# Mutating an antibody Fv against a chemoreceptor zinc-binding domain-containing protein

The target, a chemoreceptor zinc-binding domain-containing protein (residues unprefixed): MKPATEEVLRLRRLWNAHIHSPSPVGGGDPREQEVALYASWIGSVVEVALRGGYLDRNLATMVETRRNEGNERVFRAAGELGEPVRSYVARLIAIEDLLAQLPVK

The starting Fv (heavy chain H:, light chain L:, each numbered sequentially): VH: EVQLVQSGAEVKKPGSSVKVSCKASGYTSTNNFIHWVRQAPGQGLEWIGDINMFIGYTKYNQKFKDRATLTVDKSTSTAYMELSSLRSEDTAVYYCARFSSIITGYGLDVWGQGTLVTVSS VL: DIQMTQSPSSVSASVGDRVTITCKASQSIDDYLAWYQQKPGKSPKLLIYKADDLKSGVPSRFSDSGSGTDFTLTISSLQPEDFATYFCQQSYDDPWTFGGGTKVEIK

Predicted complex (target, then binder):
Amino acid sequence: MKPATEEVLRLRRLWNAHIHSPSPVGGGDPREQEVALYASWIGSVVEVALRGGYLDRNLATMVETRRNEGNERVFRAAGELGEPVRSYVARLIAIEDLLAQLPVK
Amino acid sequence: EVQLVQSGAEVKKPGSSVKVSCKASGYTSTNNFIHWVRQAPGQGLEWIGDINMFIGYTKYNQKFKDRATLTVDKSTSTAYMELSSLRSEDTAVYYCARFSSIITGYGLDVWGQGTLVTVSS
Amino acid sequence: DIQMTQSPSSVSASVGDRVTITCKASQSIDDYLAWYQQKPGKSPKLLIYKADDLKSGVPSRFSDSGSGTDFTLTISSLQPEDFATYFCQQSYDDPWTFGGGTKVEIK
Repeated sequence: MKPATEEVLRLRRLWNAHIHSPSPVGGGDPREQEVALYASWIGSVVEVALRGGYLDRNLATMVETRRNEGNERVFRAAGELGEPVRSYVARLIAIEDLLAQLPVK
Repeated sequence: EVQLVQSGAEVKKPGSSVKVSCKASGYTSTNNFIHWVRQAPGQGLEWIGDINMFIGYTKYNQKFKDRATLTVDKSTSTAYMELSSLRSEDTAVYYCARFSSIITGYGLDVWGQGTLVTVSS
Repeated sequence: DIQMTQSPSSVSASVGDRVTITCKASQSIDDYLAWYQQKPGKSPKLLIYKADDLKSGVPSRFSDSGSGTDFTLTISSLQPEDFATYFCQQSYDDPWTFGGGTKVEIK
């Protein structure tokens, strides 16, 4: 294992748990599509971060921009769809918050 | 199942550019990285760089940074590799390949069929 | 850049022989190593990658060992379909680099 900060080790644990959980979305419903796109966004950033052990400055900005203005549609979709989607999205949000705490280079 | 289909062979003059396409079929929610690797005739494999199909994030081998450009068209699930200022040493088969998740493994598990690029005067 | 030194560059062997290919990294790459098989005119094919438990779809005669800097691919009983060139590759650090290849020829 590469040398890693506590935040990176925690991110790896949370992501590993997430990818071993079944996805509750996959239909043609636009609300499910919003959730699936969010999961894909999170997965893409997580894989970059785990590869390097940090976020570069541009990627860190993208994470903060998404967190500040890009999650309202996901929150609405999760609220309307209910469980298990709501809990699924909550886990993705926790992972996104952890991404925002990673070392930036 | 993910499949990668590349554009056809190209013959180019020195100093020109080439753009190779790689169309992905099949979707995974956890790993959307396409890597580009080339192989000169009778030679080994050389990593050019990679791009995330979803967010467009790129990494380049510094050797190619000034001449290679990786892009993606999300609407067609197609990745592109453009190499400019071509020279005879750039004659090679260019491959696109998918990276498996860093959590489950460390390898390029799906490869395109390859695109021969020949640079000659 | 992490240099991957692969040996031998070629080997001639008979069906049933045990073939061993080595790969040495210029610095520790932990277990971030993969092995590929490439037949003439074909794309490389992922054969083995260094995760604790994965050899999906690969015949049991193929095995690997090692960690850190020294890695080995073993074919326990060479078959006619194993005629190919084999490459190692590290994914520990950018740029990703490959070994020079080992051509396995059947007598």

Every structure and outcome here is a computer prediction, with nothing measured in the lab.

## H:p.Asn31Thr

How does this CDR-H1 mutation affect binding?

Result: Predicted binding improves. H:Asn31 only grazes Glu47, whereas threonine rests against both Gly43 and Glu47. Its compact, branched side chain probably suits the helix surface that glycine leaves open. This mutant becomes the incumbent, the best design so far and the basis for the next comparison.

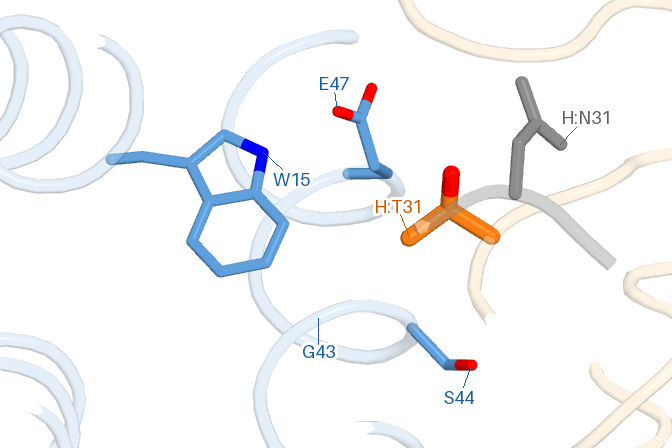
H:p.Asn31Thr beside Gly43 and Glu47, with the old side chain gray, the new one orange and target residues blue. Throughout, dashed lines are the polar contacts of just the one model drawn; the description keeps to bonds found in a majority of the models.

## H:p.Ser101Arg

Is the binder weaker or stronger with arginine here?

Result: Much weaker, by prediction, so the incumbent stays. H:Ser101 in CDR-H3 hydrogen-bonds to Glu47. Arginine could pair with that acid in principle, but the mutant cannot be placed reliably on the target, perhaps for lack of room.

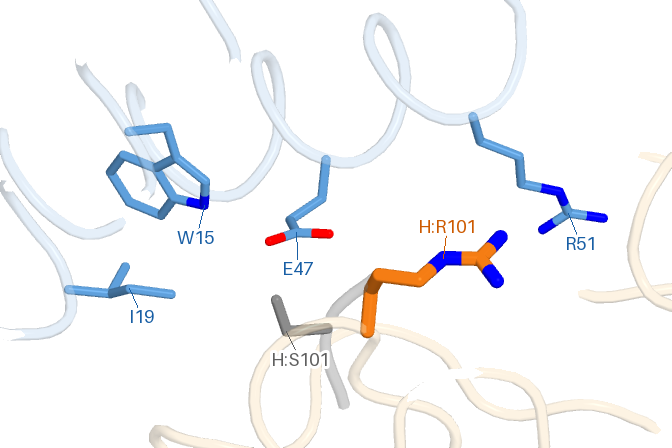
H:p.Ser101Arg overlaid on the incumbent's pose, near Trp15, Ile19, Glu47 and Arg51.

## H:p.Phe33Asp

What does this mutation do to binding?

Result: Modelled binding weakens, and the mutation is dropped. Aspartate gains a salt bridge to Arg51 but gives up the ring's packing against Glu47 and Val48, and H:Thr31 also loses Glu47. The charge pair apparently cannot replace that nonpolar cover.

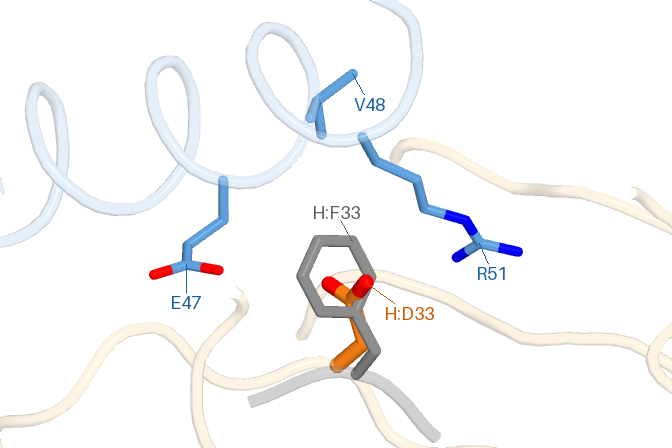
H:p.Phe33Asp with Glu47, Val48 and Arg51.

## H:p.Phe54Ile and H:p.Ile102Val

Is binding tighter or looser after this pair?

Result: Tighter in the model, and both mutations join the incumbent. H:Ile54 keeps Ser40 but gives up Leu37 and Trp41, while neighbouring H:Ile55 gains Val45. H:Val102 preserves the backbone hydrogen bond to Glu47 and the packing against Leu50 and Arg51. These contacts do not clearly explain the gain, and neither mutation can take sole credit.

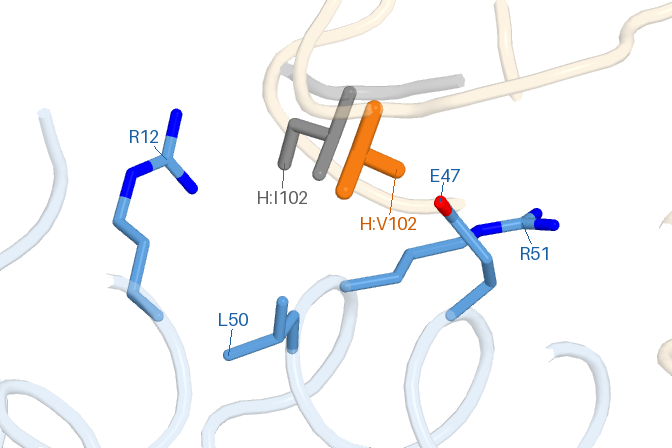
H:p.Ile102Val with Arg12, Glu47, Leu50 and Arg51.

## H:p.Ile54His

Does histidine here favour or disfavour binding?

Result: It strongly disfavours predicted binding, so isoleucine stays. H:Ile54 sits against Ser40, whereas histidine merely brushes Ser40 and Ser44. H:Phe33 gains Arg51, but H:Asn52 loses its hydrogen bond to Ser44 and H:Ile103 loses Trp15. This CDR-H2 site seems to prefer a nonpolar side chain.

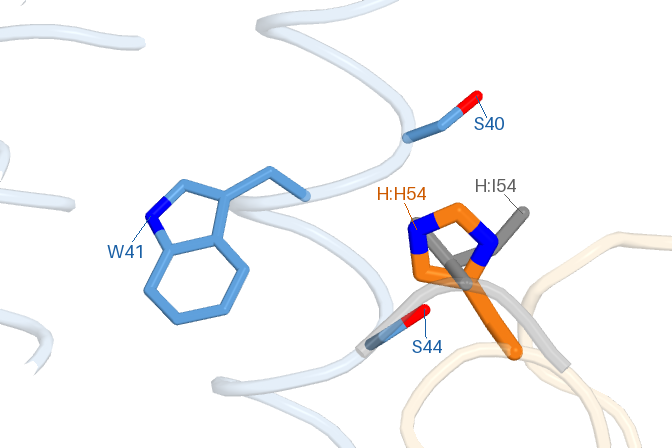
H:p.Ile54His with Ser40, Trp41 and Ser44.

## H:p.Tyr57His, H:p.Val102Ile, L:p.Asp30Trp and L:p.Trp96Asp

How does binding fare with these four mutations?

Result: Computed binding is severely impaired, and none is kept. H:His57 retains tyrosine's contacts, including the Asp56 hydrogen bond, and adds Asn58 and Met62. However, H:Ile102 leaves Leu50 and Arg51, and L:Trp30 trades a hydrogen bond to Met1 for packing against Met1 and Pro3. L:Asp96 loses tryptophan's contact with Arg51, which now lies near the like-charged H:Lys59. Poorer surroundings for Arg51 are one plausible cause.

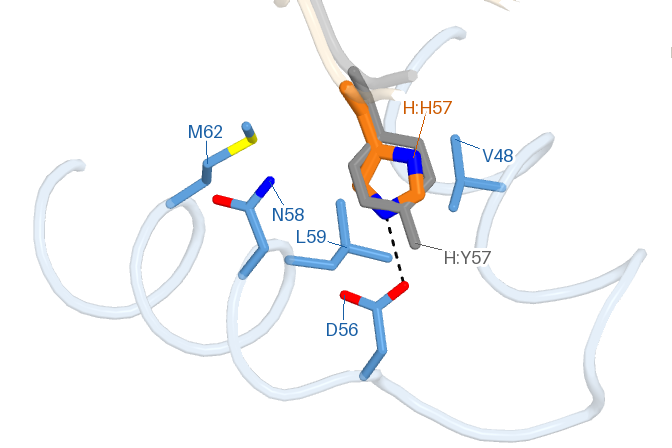
H:p.Tyr57His with Val48, Asp56, Asn58, Leu59 and Met62.

## H:p.Thr31Asn and H:p.Asn52Arg

Does this pair make a weaker or stronger binder?

Result: A far weaker one is predicted, and the incumbent stands. H:Thr31 lies against Gly43 and H:Asn52 hydrogen-bonds to Ser44, but the mutant's contacts are too uncertain to read. Asparagine has already fared worse at H:31, and arginine may add crowding against the helix.

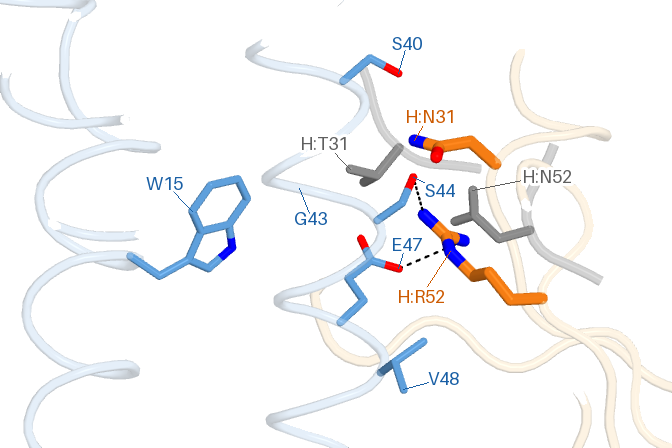
H:p.Thr31Asn and H:p.Asn52Arg near Gly43, Ser44, Glu47 and Val48.

## H:p.Ser101His, L:p.Tyr32Phe, L:p.Tyr92Gln and L:p.Asp93Glu

What consequence does this set have for binding?

Result: Predicted binding becomes much weaker, and the set is discarded. H:His101 still hydrogen-bonds to Glu47, but the light chain largely releases the target's N-terminus. L:Phe32 loses Met1, L:Gln92 loses the packing and backbone hydrogen bond with Lys2, and L:Glu93 loses a faint Lys2 contact. The bond from L:Asp30 to Met1 also goes. That release may explain the decline, though no mutation is isolated.

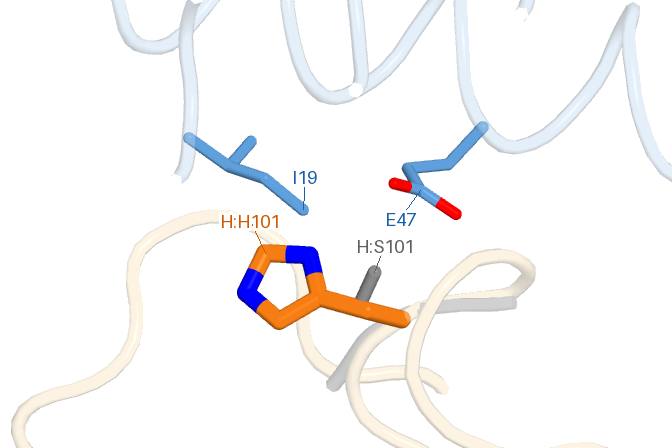
H:p.Ser101His with Ile19 and Glu47.

## H:p.Ile54Val, H:p.Ser101Tyr, L:p.Asp30Arg and L:p.Tyr92Leu

Tighter or looser with these four?

Result: Far looser, as modelled, so nothing carries forward. The replaced residues contact Ser40, Glu47, Met1 and Lys2, respectively, and no dependable complex emerges for the mutant. Bulk at H:101 could contribute, as could a positive charge near the target's N-terminus.

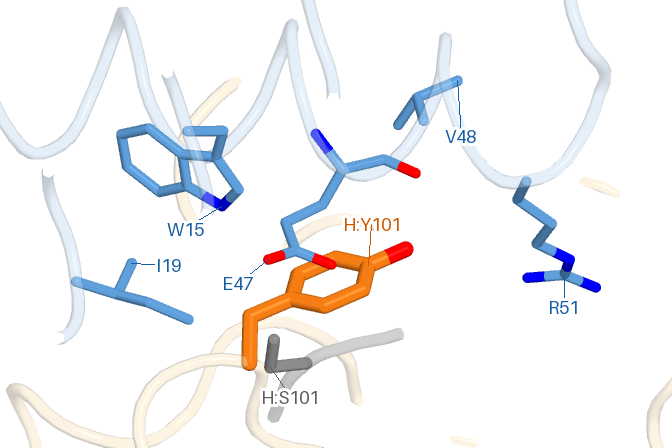
H:p.Ser101Tyr superimposed on the incumbent's pose, near Trp15, Ile19 and Glu47.

## H:p.Asn52Trp and H:p.Lys59Arg

Do these CDR-H2 mutations favour or disfavour binding?

Result: They heavily disfavour computed binding and are set aside. In the incumbent, H:Asn52 bonds to Ser44 while H:Lys59 only skims Arg51 and Tyr54. The mutant's placement is unresolved, as with arginine at H:52, which suggests that space there is limited.

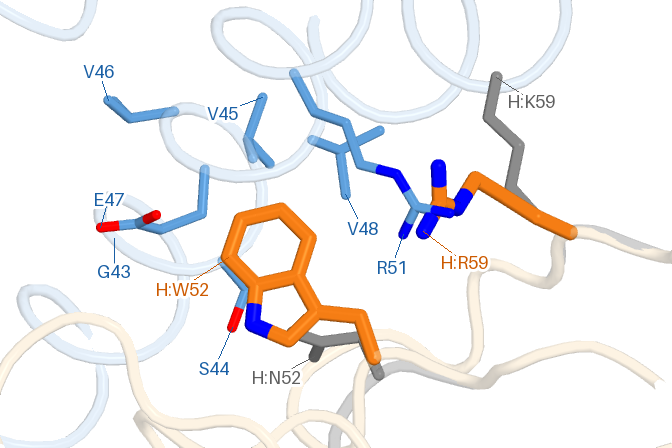
H:p.Asn52Trp and H:p.Lys59Arg overlaid on the incumbent's pose, near Ser44, Val48 and Arg51.

## H:p.Ile54Phe and L:p.Asp30Leu

What is the binding outcome of this pair?

Result: Predicted binding is impaired, and the incumbent remains. H:Phe54 adds Trp41 and Ser44 to the Ser40 contact, and H:Thr30 gains a hydrogen bond to Ser40, but H:Tyr57 loses Leu59. L:Leu30 touches Met1, yet its side chain cannot hydrogen-bond to that backbone as aspartate does. The losses may outweigh the added packing.

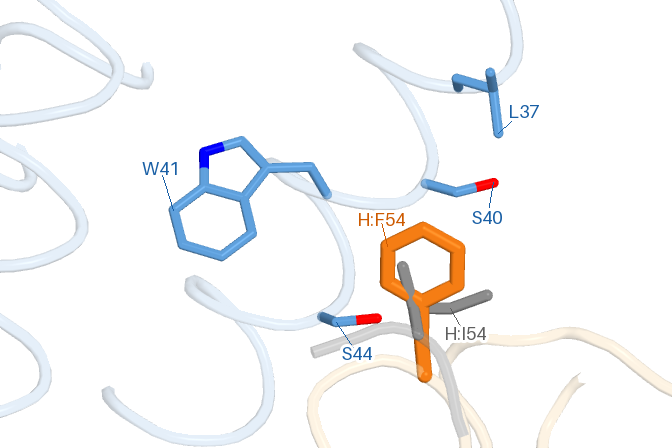
H:p.Ile54Phe with Leu37, Ser40, Trp41 and Ser44.

## L:p.Tyr32Met and L:p.Asp93Thr

Weaker or stronger with these light-chain mutations?

Result: Neither; predicted binding is about the same, and the incumbent is retained. L:Met32 loses tyrosine's contact with Met1, while L:Thr93 grazes Lys2 just as aspartate does. Neither original side chain appears essential.

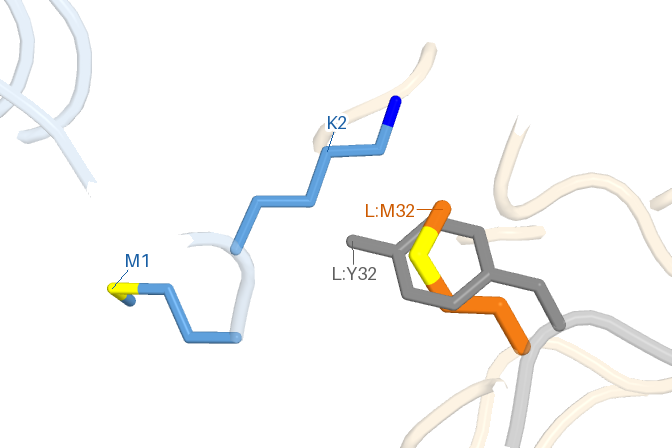
L:p.Tyr32Met with Met1 and Lys2.

## L:p.Lys50Tyr and L:p.Trp96Gln

What happens to binding with these two mutations?

Result: It weakens greatly in the model, and both are dropped. Neither residue at L:50 makes lasting contact with the target. L:Trp96 lies against Arg51, which glutamine scarcely reaches, so losing a broad aromatic face beside that arginine is the likelier cause.

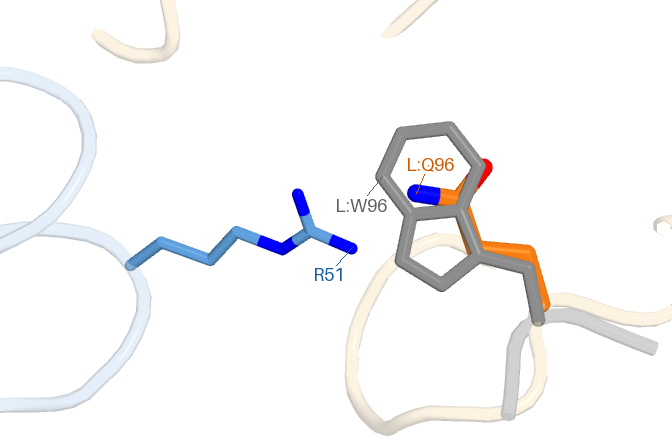
L:p.Trp96Gln beside Arg51.

## H:p.Phe33Met

Does methionine here tighten or loosen binding?

Result: Predicted binding is much looser, so H:Phe33 stays. Its ring covers Glu47 and Val48, whereas the mutant has no trustworthy bound arrangement. Since aspartate also fares worse, the site probably needs the ring's shape as well as its nonpolar character.

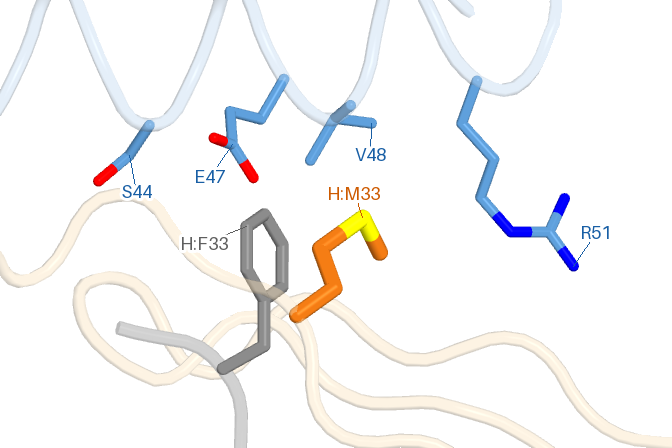
H:p.Phe33Met with Ser44, Glu47, Val48 and Arg51.

## H:p.Thr31Leu and H:p.Ile55Val

Is binding favoured or disfavoured by this pair?

Result: Strongly disfavoured, by prediction, and neither mutation is kept. H:Leu31 leaves Gly43 and just brushes Ser40. H:Val55 holds Trp41 but loses Ser44, Val45 and Met62. The Fv shifts, gaining CDR-H1 contacts with Gly26, Gln33 and Leu37, while H:Phe33 loses Val48 and CDR-H3 loses its hydrogen bonds to Glu47. One or both original residues may help seat the antibody.

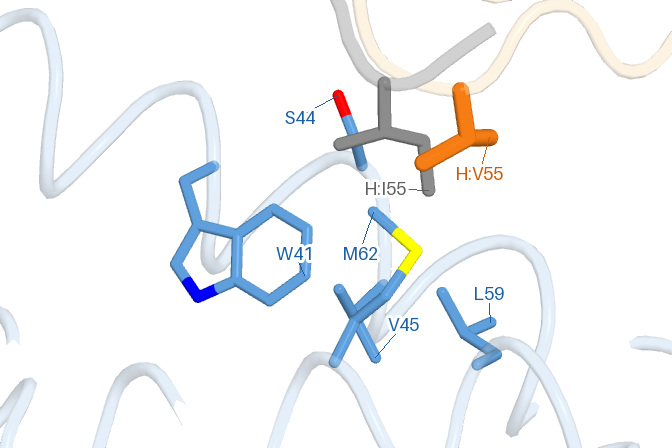
H:p.Ile55Val with Trp41, Ser44, Val45 and Met62.

## H:p.Ser29Phe, H:p.Asn52Ala, H:p.Ile54Phe and H:p.Ser100Pro

How does binding respond to these four mutations?

Result: Predicted binding improves, and this mutant becomes the incumbent. H:Ala52 gives up the hydrogen bond to Ser44 and only skims Ser44 and Val48, but H:Ile55 gains a backbone hydrogen bond to Ser44. H:Phe54 extends from Ser40 to Leu37 and Trp41, H:Phe33 gains Arg51, and H:Tyr57 gains Met62.

Neither H:Phe29 nor H:Pro100 steadily touches the target, so any effect may come through loop shape. Alanine perhaps lets CDR-H2 settle closer, but the credit belongs to the whole set.

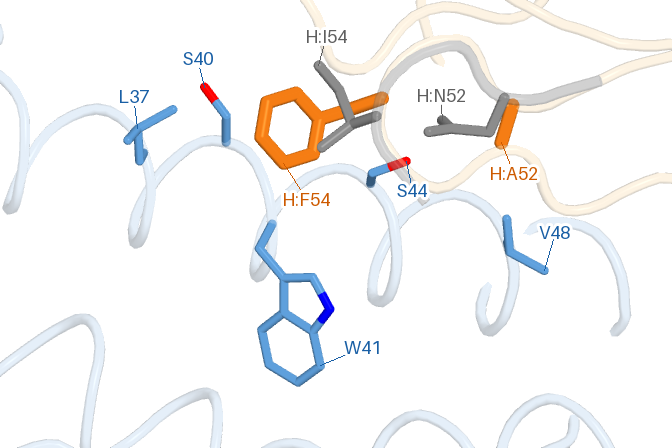
H:p.Ile54Phe and H:p.Asn52Ala with Leu37, Ser40, Trp41, Ser44 and Val48.

## H:p.Phe29Leu and H:p.Ile55Arg

Is the binder weaker or stronger with this pair?

Result: Far weaker in the prediction, and the incumbent holds. H:Phe29 has no stable target contact, while H:Ile55 nestles against Ser44, Val45 and Met62. The mutant cannot be positioned with confidence, plausibly because a long, charged side chain suits that largely nonpolar patch poorly.

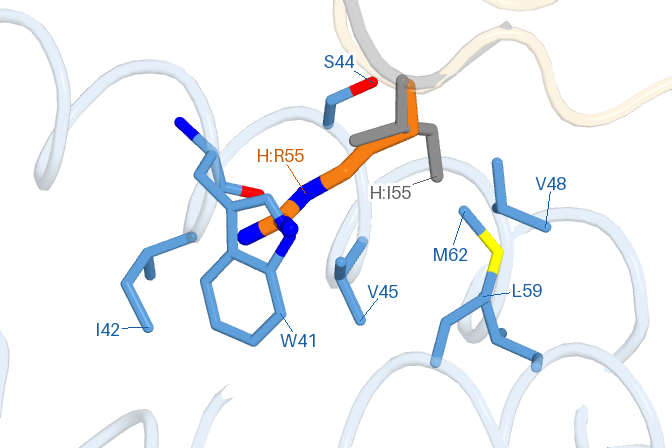
H:p.Ile55Arg overlaid on the incumbent's pose, near Trp41, Ser44, Val45 and Met62.

## What this target wants from a binder

The best design overall carries H:p.Ser29Phe, H:p.Asn31Thr, H:p.Asn52Ala, H:p.Ser100Pro and H:p.Ile102Val, with H:54 back at its starting phenylalanine. Its predicted binding is far better than the starting Fv's, and its interface is modelled with confidence.

Its sequence: VH: EVQLVQSGAEVKKPGSSVKVSCKASGYTFTTNFIHWVRQAPGQGLEWIGDIAMFIGYTKYNQKFKDRATLTVDKSTSTAYMELSSLRSEDTAVYYCARFPSVITGYGLDVWGQGTLVTVSS VL: DIQMTQSPSSVSASVGDRVTITCKASQSIDDYLAWYQQKPGKSPKLLIYKADDLKSGVPSRFSDSGSGTDFTLTISSLQPEDFATYFCQQSYDDPWTFGGGTKVEIK

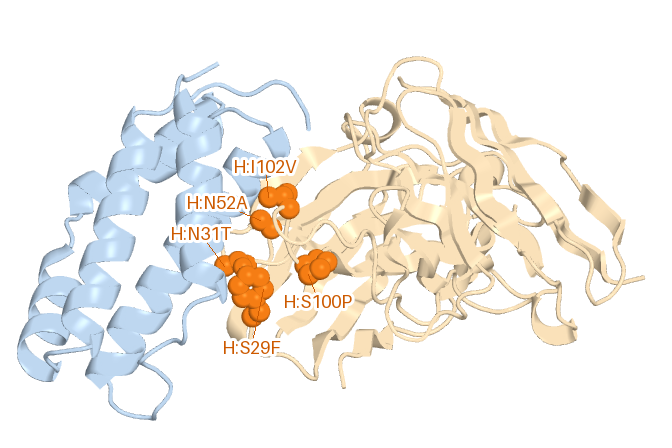
The whole final complex, with the target pale blue, the binder pale orange and side chains that differ from the start as orange spheres.

Along the target helix from Leu37 to Arg51, the predictions favour nonpolar packing interspersed with small residues. That means an aromatic H:Phe33, isoleucine at H:55 and, depending on its neighbours, phenylalanine or isoleucine at H:54. Between them sit a compact H:Thr31, a small residue at H:52, and H:Ser101, which joins the H:Val102 backbone in hydrogen-bonding to Glu47.

Around Arg51, the favoured design combines the L:Trp96 ring with salt bridges from H:Asp50 and L:Asp94. At the edges, H:Tyr57 bonds to Asp56, H:Ile103 lies against Arg12, Trp15, Asn16 and Ile19, and L:Asp30 and L:Tyr92 hold the N-terminus. H:Asp50, L:Asp94 and H:Ile103 are never varied, so their importance is inferred from contacts alone.

The predictions argue against aspartate or methionine at H:33, histidine at H:54 and arginine at H:101. With less certainty, because the mutations come in groups, they also disfavour bulk at H:52 or H:101, arginine at H:55, and removing the L:Trp96 ring or the hydrogen bonds to the target's N-terminus.